# Designing a minibinder against an Aha1-like domain

How can a small helical protein grip a surface that mixes aromatic rings, acidic side chains and a glycine-rich loop? Burying nonpolar surface is favorable, but polar groups that lose their water need new partners. Our target poses this problem: it is an alphaproteobacterial protein containing an Activator of Hsp90 ATPase homologue 1/2-like C-terminal domain. All structures here are computer models, and all binding outcomes are predictions drawn from them, not measurements.

Target sequence: MLARTEKMADDELVIERVFDAPVALVWRIWSDPEHLKRWFGPADFTCPVFELDFREGGTYRAMIHADKYGDSWFGGTFAQIRPNEKIVMSFAWEEGSGETHDTTITVTFAEKDGRTVQRFRQAPFPDVESRDSHYDGWSECLDKGLAYGERLAGEA

Starting binder: MKTYTEEELRELIAEYRALKKREREISKLPKSERSAWGFYLLRARVKNLGEEIREARAALAAR

Predicted complex (target, then binder):
């Protein structure tokens, strides 16, 4: 299939998830800091801080925590926000510790038959090790977001 | 020019030793029992702390 062979350059990651939930609900878990704090972070991490000015030109700053790994601060600026369709934001770790460069995250949403297809892309990474570590971490994080969003949908 | 106190250097060294020990312990775990993201960030923090300790020693030696 054509799309698979074009997906991941060595400096990018792409992760898709399908929510059994309407797009407005999925949008809400990305746009409300009280929701973000409930699901953000890879497995075994919590997200005690998520400060969010959710508008184009607005900034965000967050921290994920695990006792084994400590506190990890990150943030960025929103370049585009198209309600229920697209978020484009910069991403960088604050500590200066990760050798993490500024990257761009693009999240798109499309509703099909009462379900939401979410596509998460981040690039450019400085090397494959950084990309693979973030791919594994985002995969766990986005699994938590999927479970959280579907739980909220079940509560409606 | 960044300056350091002797107490600050001792604190950096103590933190470095704790993180280095933690890094070694986690490196022995199966991949399924560790966070790829968390371990990547921990390794970077250990490296940065080692660099800061070298800077602190140099700054204190120059005084």
């Amino acid at each position: 299939m054509l799309a698979r062979t074009e997906k991941m350059a060595d400096d990018e990651l792409v992760i898709e998830r399908v929510f059994d939930a309407p797009v407005a609900l999925v949008w809400r878990i990305w746009s409300d800091p009280e929701h973000l704090k409930r699901w953000f972070g890879p497995a075994d991490f919590t997200c005690p801080v998520f400060e969010l000015d959710f508008r184009e030109g607005g900034t965000y700053r967050a921290m994920i925590h695990a006792d084994k790994y400590g506190d990890s601060w990150f943030g960025g600026t929103f370049a585009q926000i198209r309600p229920n369709e697209k978020i484009v934001m910069s991403f960088a770790w604050e500590e200066g510790s990760g050798e993490t460069h500024d990257t761009t995250i693009t999240v798109t949403f499309a509703e099909k038959d009462g379900r939401t297809v979410q596509r998460f892309r981040q690039a450019p990474f400085p090397d494959v090790e950084s990309r693979d570590s973030h791919y594994d971490g985002w995969s766990e994080c986005l699994d938590k977001g999927l479970a959280y969003g579907e739980r909220l949908a079940g509560e409606a | 020019m960044k300056t350091y106190t002797e107490e600050e250097l001792r604190e950096l060294i103590a933190e470095y030793r704790a993180l280095k020990k933690r890094e070694r312990e986690i490196s022995k775990l199966p991949k399924s029992e560790r966070s790829a993201w968390g371990f990547y960030l921990l390794r970077a923090r250990v490296k940065n702390l080692g660099e800061e300790i070298r800077e602190a020693r140099a700054a204190l030696a120059a005084r």

The 63-residue binder meets the target mainly through its second helix. Each round mutates the parent sequence, the best design so far, and is compared with it.

## Round 1

We mutate glutamate 33 to asparagine, tryptophan 37 to asparagine and tyrosine 40 to histidine. Loop residue Glu33 grazes target Lys68. In the second helix, Trp37 contacts the target's Pro42, Trp93, His134, Gly137 and Trp138, while Tyr40 hydrogen-bonds to target Ser130.

Computed binding goes down sharply, and no reliable complex emerges. Losing tryptophan's nonpolar surface is a plausible cause, though the three effects cannot be separated.

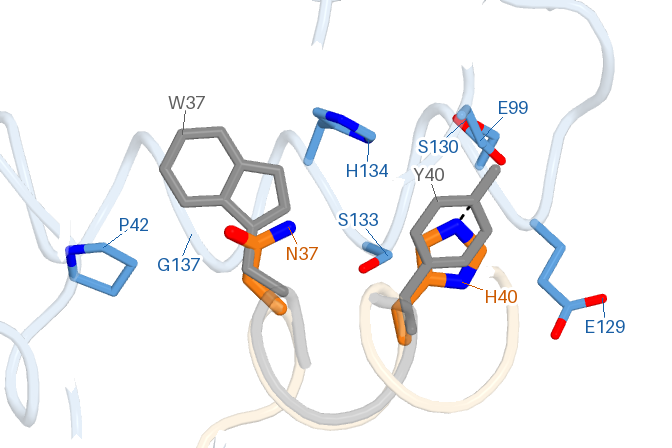
Tyrosine 40 to histidine and tryptophan 37 to asparagine near target Pro42, Ser130 and His134, with old side chains gray, new ones orange and target residues blue. Throughout, dashed lines are the polar contacts of just the one model drawn; the description keeps to bonds found in a majority of the models.

## Round 2

The mutations are arginine 22 to valine, alanine 36 to isoleucine and arginine 45 to leucine. First-helix Arg22 brushes target Lys68, Ala36 rests against target Asp136, and Arg45 hydrogen-bonds to the backbone of target Tyr69 and Asp71.

The variant is predicted to bind much worse, with no dependable placement. Leucine's side chain cannot donate hydrogen bonds, which may explain part of the loss.

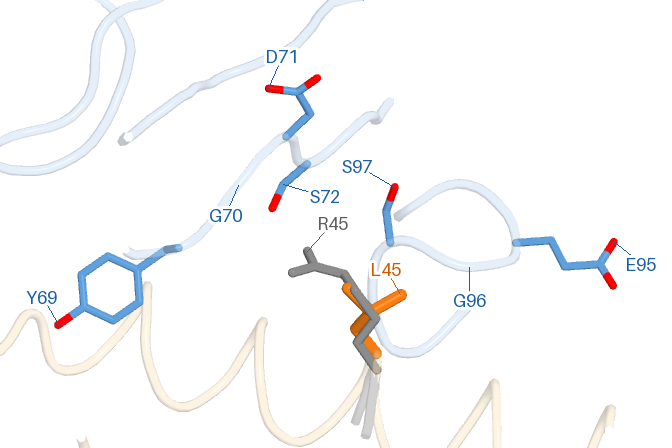
Arginine 45 to leucine, beside target Tyr69, Asp71 and Ser97.

## Round 3

Next come tyrosine 40 to phenylalanine, leucine 41 to proline and leucine 42 to isoleucine. Tyr40 lies along the target's Ser130, Ser133 and His134, Leu41 meets its Trp93, and Leu42 skims its Tyr69.

Predicted binding is reduced. The binder shifts, Phe40 moves against target Glu99, and Trp37 leaves target His134. Proline may distort the helix, and phenylalanine lacks the hydroxyl that bonded to Ser130.

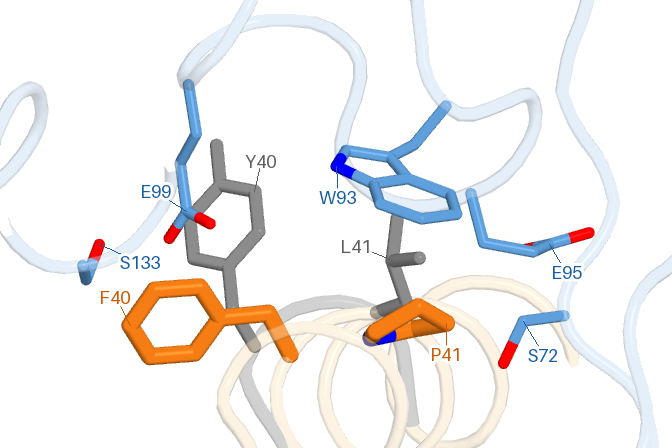
Tyrosine 40 to phenylalanine and leucine 41 to proline near target Ser72, Trp93 and Glu99, with the old binder overlaid on the new pose.

## Round 4

We change only alanine 36 to aspartate, where a methyl group touches target Asp136.

The mutation is predicted to be harmful. Two carboxylates now sit close together and probably repel.

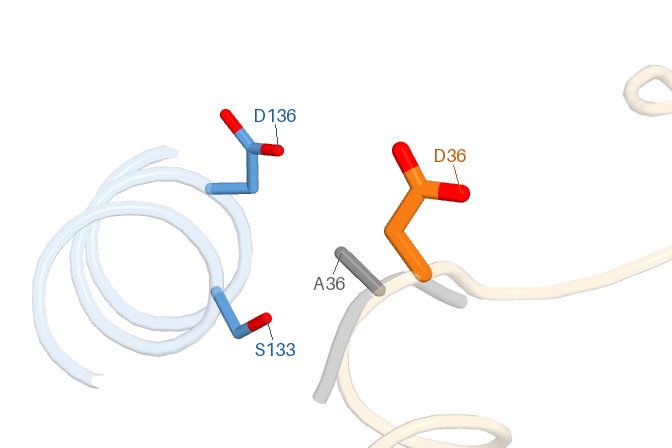
Alanine 36 to aspartate, beside target Ser133 and Asp136.

## Round 5

We mutate arginine 34 to glutamine, at a loop position that only grazes target Tyr69.

Predicted binding is essentially unchanged. Glutamine makes the same faint contact, suggesting that the charge matters little. The starting binder remains the parent sequence.

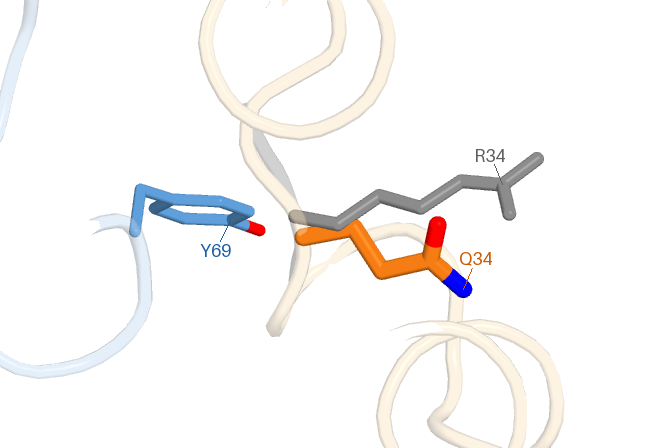
Arginine 34 to glutamine, near target Tyr69.

## Round 6

This round pairs tyrosine 40 to histidine with arginine 45 to lysine. Tyr40 bonds to target Ser130, and Arg45 to the backbone of target Tyr69 and Asp71.

Computed binding goes up, and both mutations enter the parent sequence. His40 trades the Ser130 bond for one to target Glu99. Lys45 keeps the backbone bonds and adds one to target Ser72. Either donor may suit these oxygen-rich surroundings better. His40 also appeared in round 1, so suspicion there falls on its companions.

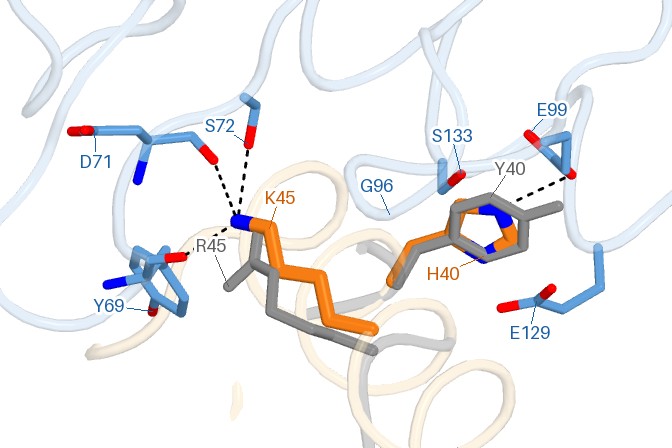
Tyrosine 40 to histidine and arginine 45 to lysine, with target Tyr69, Asp71, Ser72 and Glu99.

## Round 7

We try leucine 42 to phenylalanine and alanine 44 to threonine. Leu42 now leans on target Tyr69, and Ala44 just reaches target Gly98.

The pair is predicted to bind worse. Both new side chains contact those same partners, while His40 loses its packing against target Glu99. The added bulk may nudge the helix, but neither mutation can be singled out.

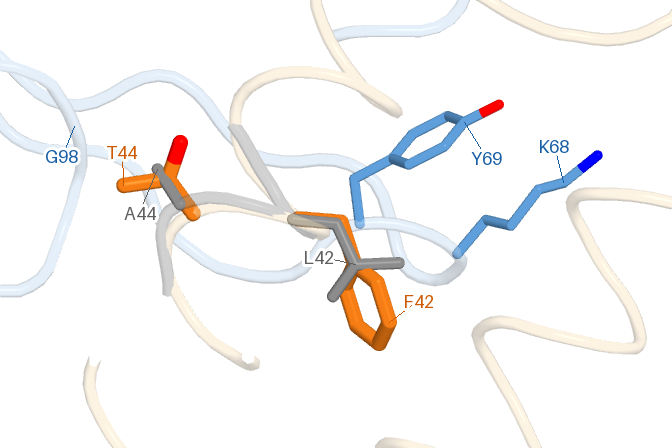
Leucine 42 to phenylalanine and alanine 44 to threonine, near target Tyr69 and Gly98.

## Round 8

The mutation is alanine 36 to serine, next to target Asp136.

It is predicted to be harmless, without clear benefit. Serine hydrogen-bonds to Asp136, perhaps merely replacing a bond to water. The parent sequence keeps alanine.

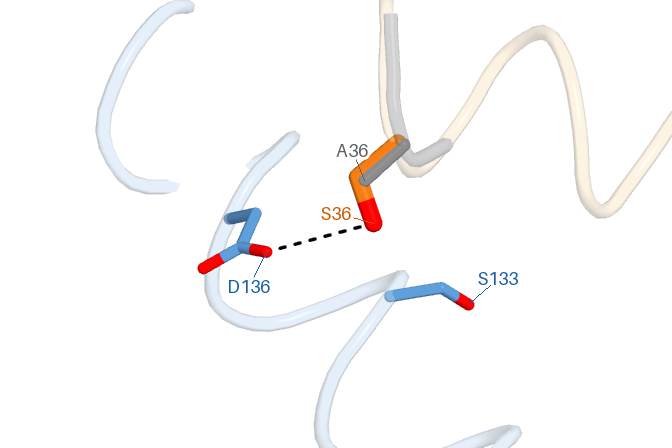
Alanine 36 to serine, with target Ser133 and Asp136.

## Round 9

We combine glycine 38 to leucine with asparagine 48 to leucine. Gly38 lightly touches the target's Phe45 and Tyr69, and Asn48 its Gly96 and Gly98.

Predicted binding is reduced. Both leucines make fuller contact with those neighbors, yet Lys45 loses its bond to the target's Tyr69 backbone. Extra packing may come at the expense of polar geometry.

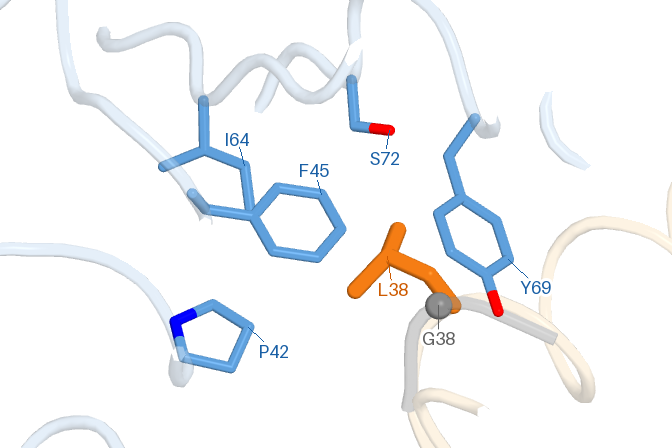
Glycine 38 to leucine, among target Phe45, Ile64 and Tyr69.

## Round 10

Here we mutate tryptophan 37 to glutamine. The indole contacts the target's Pro42, Trp93, Ser133, Gly137 and Trp138, and hydrogen-bonds to its His134.

The design is predicted to bind far worse, and no trustworthy complex forms. This largely nonpolar pocket probably cannot repay the cost of dehydrating an amide, which would also fit round 1.

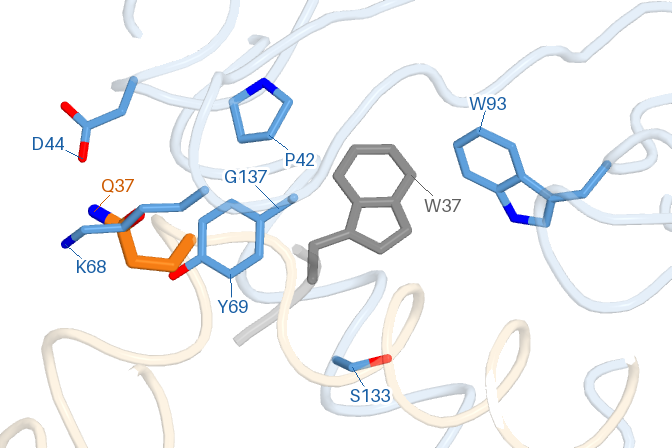
Tryptophan 37 to glutamine, overlaid on the earlier design's pose, near target Pro42, Trp93 and Gly137.

## Round 11

We make arginine 22 to threonine and glycine 38 to tyrosine. Arg22 currently lies against target Lys68, and Gly38 sits just within reach of target Phe45 and Tyr69.

Computed binding falls steeply. Thr22 has no lasting target contact, Tyr38 presses on Tyr69, and Trp37 loses interactions with target Ser133 and His134. The ring at 38 may wedge the surfaces apart.

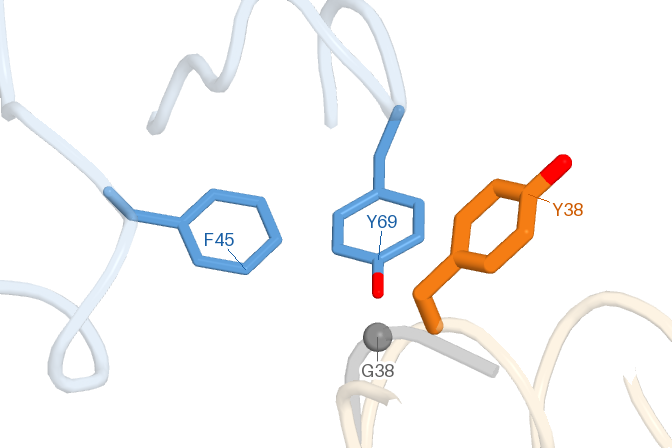
Glycine 38 to tyrosine, beside target Phe45 and Tyr69.

## Round 12

The mutations are arginine 43 to lysine, alanine 44 to valine and asparagine 48 to glutamine. Arg43 forms a salt bridge with target Glu129, while Ala44 and Asn48 skim the target loop carrying Gly96 and Gly98.

Predicted binding is improved, and all three join the parent sequence. Lys43 preserves the salt bridge, Val44 settles against Gly98, and the longer Gln48 hydrogen-bonds to the backbone of both glycines. Glycine leaves its backbone accessible, which may reward this extra reach, although no mutation earns individual credit.

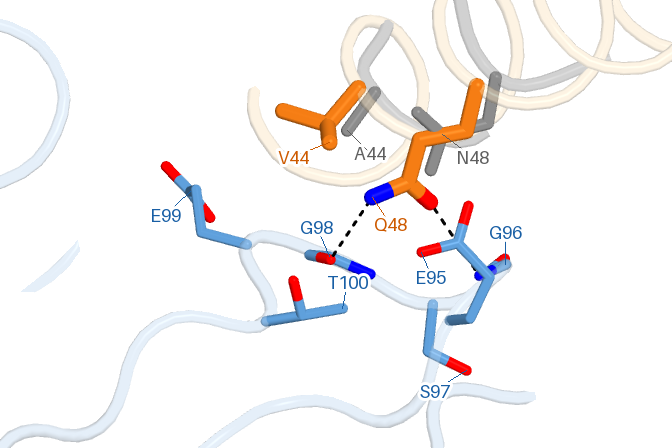
Asparagine 48 to glutamine and alanine 44 to valine, along target Gly96, Ser97 and Gly98.

## Round 13

We introduce arginine 22 to tyrosine, leucine 29 to tyrosine and arginine 34 to tyrosine. The first two residues brush target Lys68, and the third target Tyr69.

This variant is predicted to bind much worse. The rings gain no substantial contact, and Glu33 loses a backbone hydrogen bond to target Lys68. The contacts alone do not explain so large a drop.

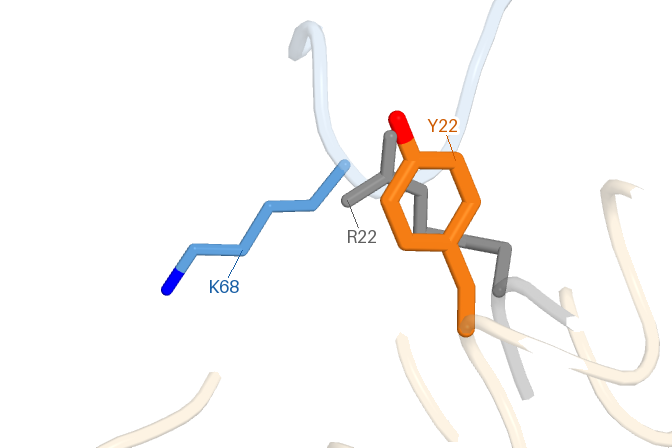
Arginine 22 to tyrosine, near target Lys68.

## Round 14

We test glycine 38 to leucine alone, again opposite target Phe45 and Tyr69.

The mutation is predicted to be very harmful. Leucine contacts both rings, but Lys45 again loses its bond to the target's Tyr69 backbone, and Ala36 leaves target Asp136. With rounds 9 and 11, this suggests that bulk here keeps the helix from seating properly.

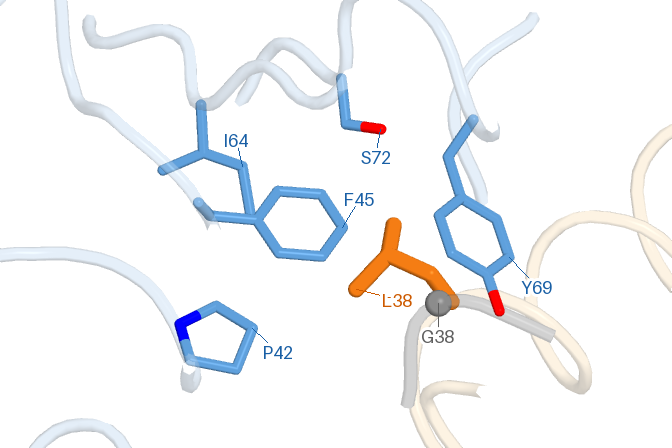
Glycine 38 to leucine, with target Pro42, Phe45 and Tyr69.

## Round 15

We mutate tryptophan 37 to leucine. Trp37 occupies the target pocket around Pro42 and Trp93, reaching Trp138 and bonding to His134.

The design is predicted to bind better and becomes the parent sequence. Leucine gives up that bond and the Trp138 contact but retains the other neighbors. Given the results with amides, nonpolar character seems to matter more than the hydrogen bond, and leucine may simply fit more comfortably.

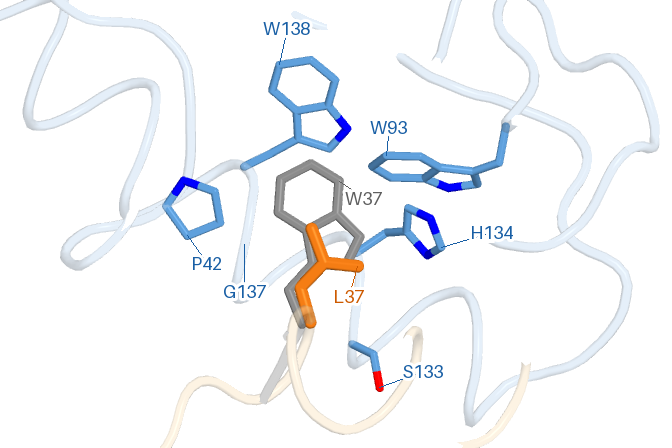
Tryptophan 37 to leucine, among target Pro42, Trp93, His134 and Trp138.

## Round 16

We combine leucine 19 to valine in the first helix with glycine 50 to proline and glutamate 52 to lysine in the second. None of the original residues consistently touches the target.

Computed binding goes down. Lys52 gains a bond to the backbone of target Glu95, but His40 loses one it has acquired to target Glu129. Proline may again disturb the helix.

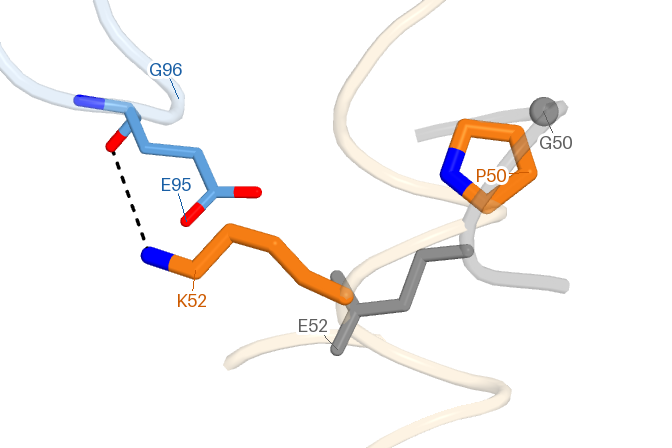
Glutamate 52 to lysine and glycine 50 to proline, near target Glu95 and Gly96.

## Round 17

We revisit alanine 36 to serine, still facing target Asp136.

Predicted binding stays about the same. The hydrogen bond to Asp136 reappears without evident benefit, so alanine remains.

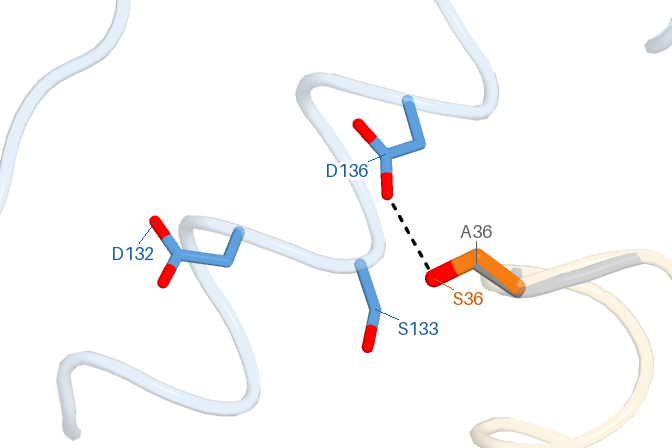
Alanine 36 to serine, beside target Asp132, Ser133 and Asp136.

## What this target wants

The best design comes from round 15 and carries the mutations of rounds 6, 12 and 15. It is predicted to bind far better than the starting binder, with a confidently modeled interface.

Final binder: MKTYTEEELRELIAEYRALKKREREISKLPKSERSALGFHLLKVKVKQLGEEIREARAALAAR

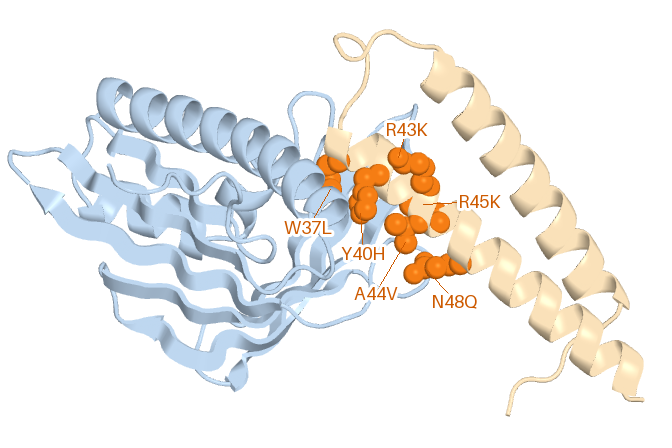
The final complex, with the target pale blue, the binder pale orange and side chains that differ from the start as orange spheres.

The predictions favor a nonpolar center on the binder's second helix: Leu37 in the target's Pro42/Trp93 pocket, Leu41 against its Trp93, and Val44 against its Gly98. Around this center they favor hydrogen-bond donors and positive charge. His40 pairs with target Glu99 and Glu129, Lys43 with target Glu129, Lys45 with target Ser72 and the Tyr69 and Asp71 backbone, and Gln48 with the target's glycine-rich loop. Binder Ile26, Glu33 and Ser35 hold the edge at target Lys68 and Tyr69.

The predictions also favor glycine at binder position 38 and a small, uncharged residue at 36. They argue against amides at 37, bulk at 38, negative charge facing target Asp136 and, less certainly, proline within the second helix.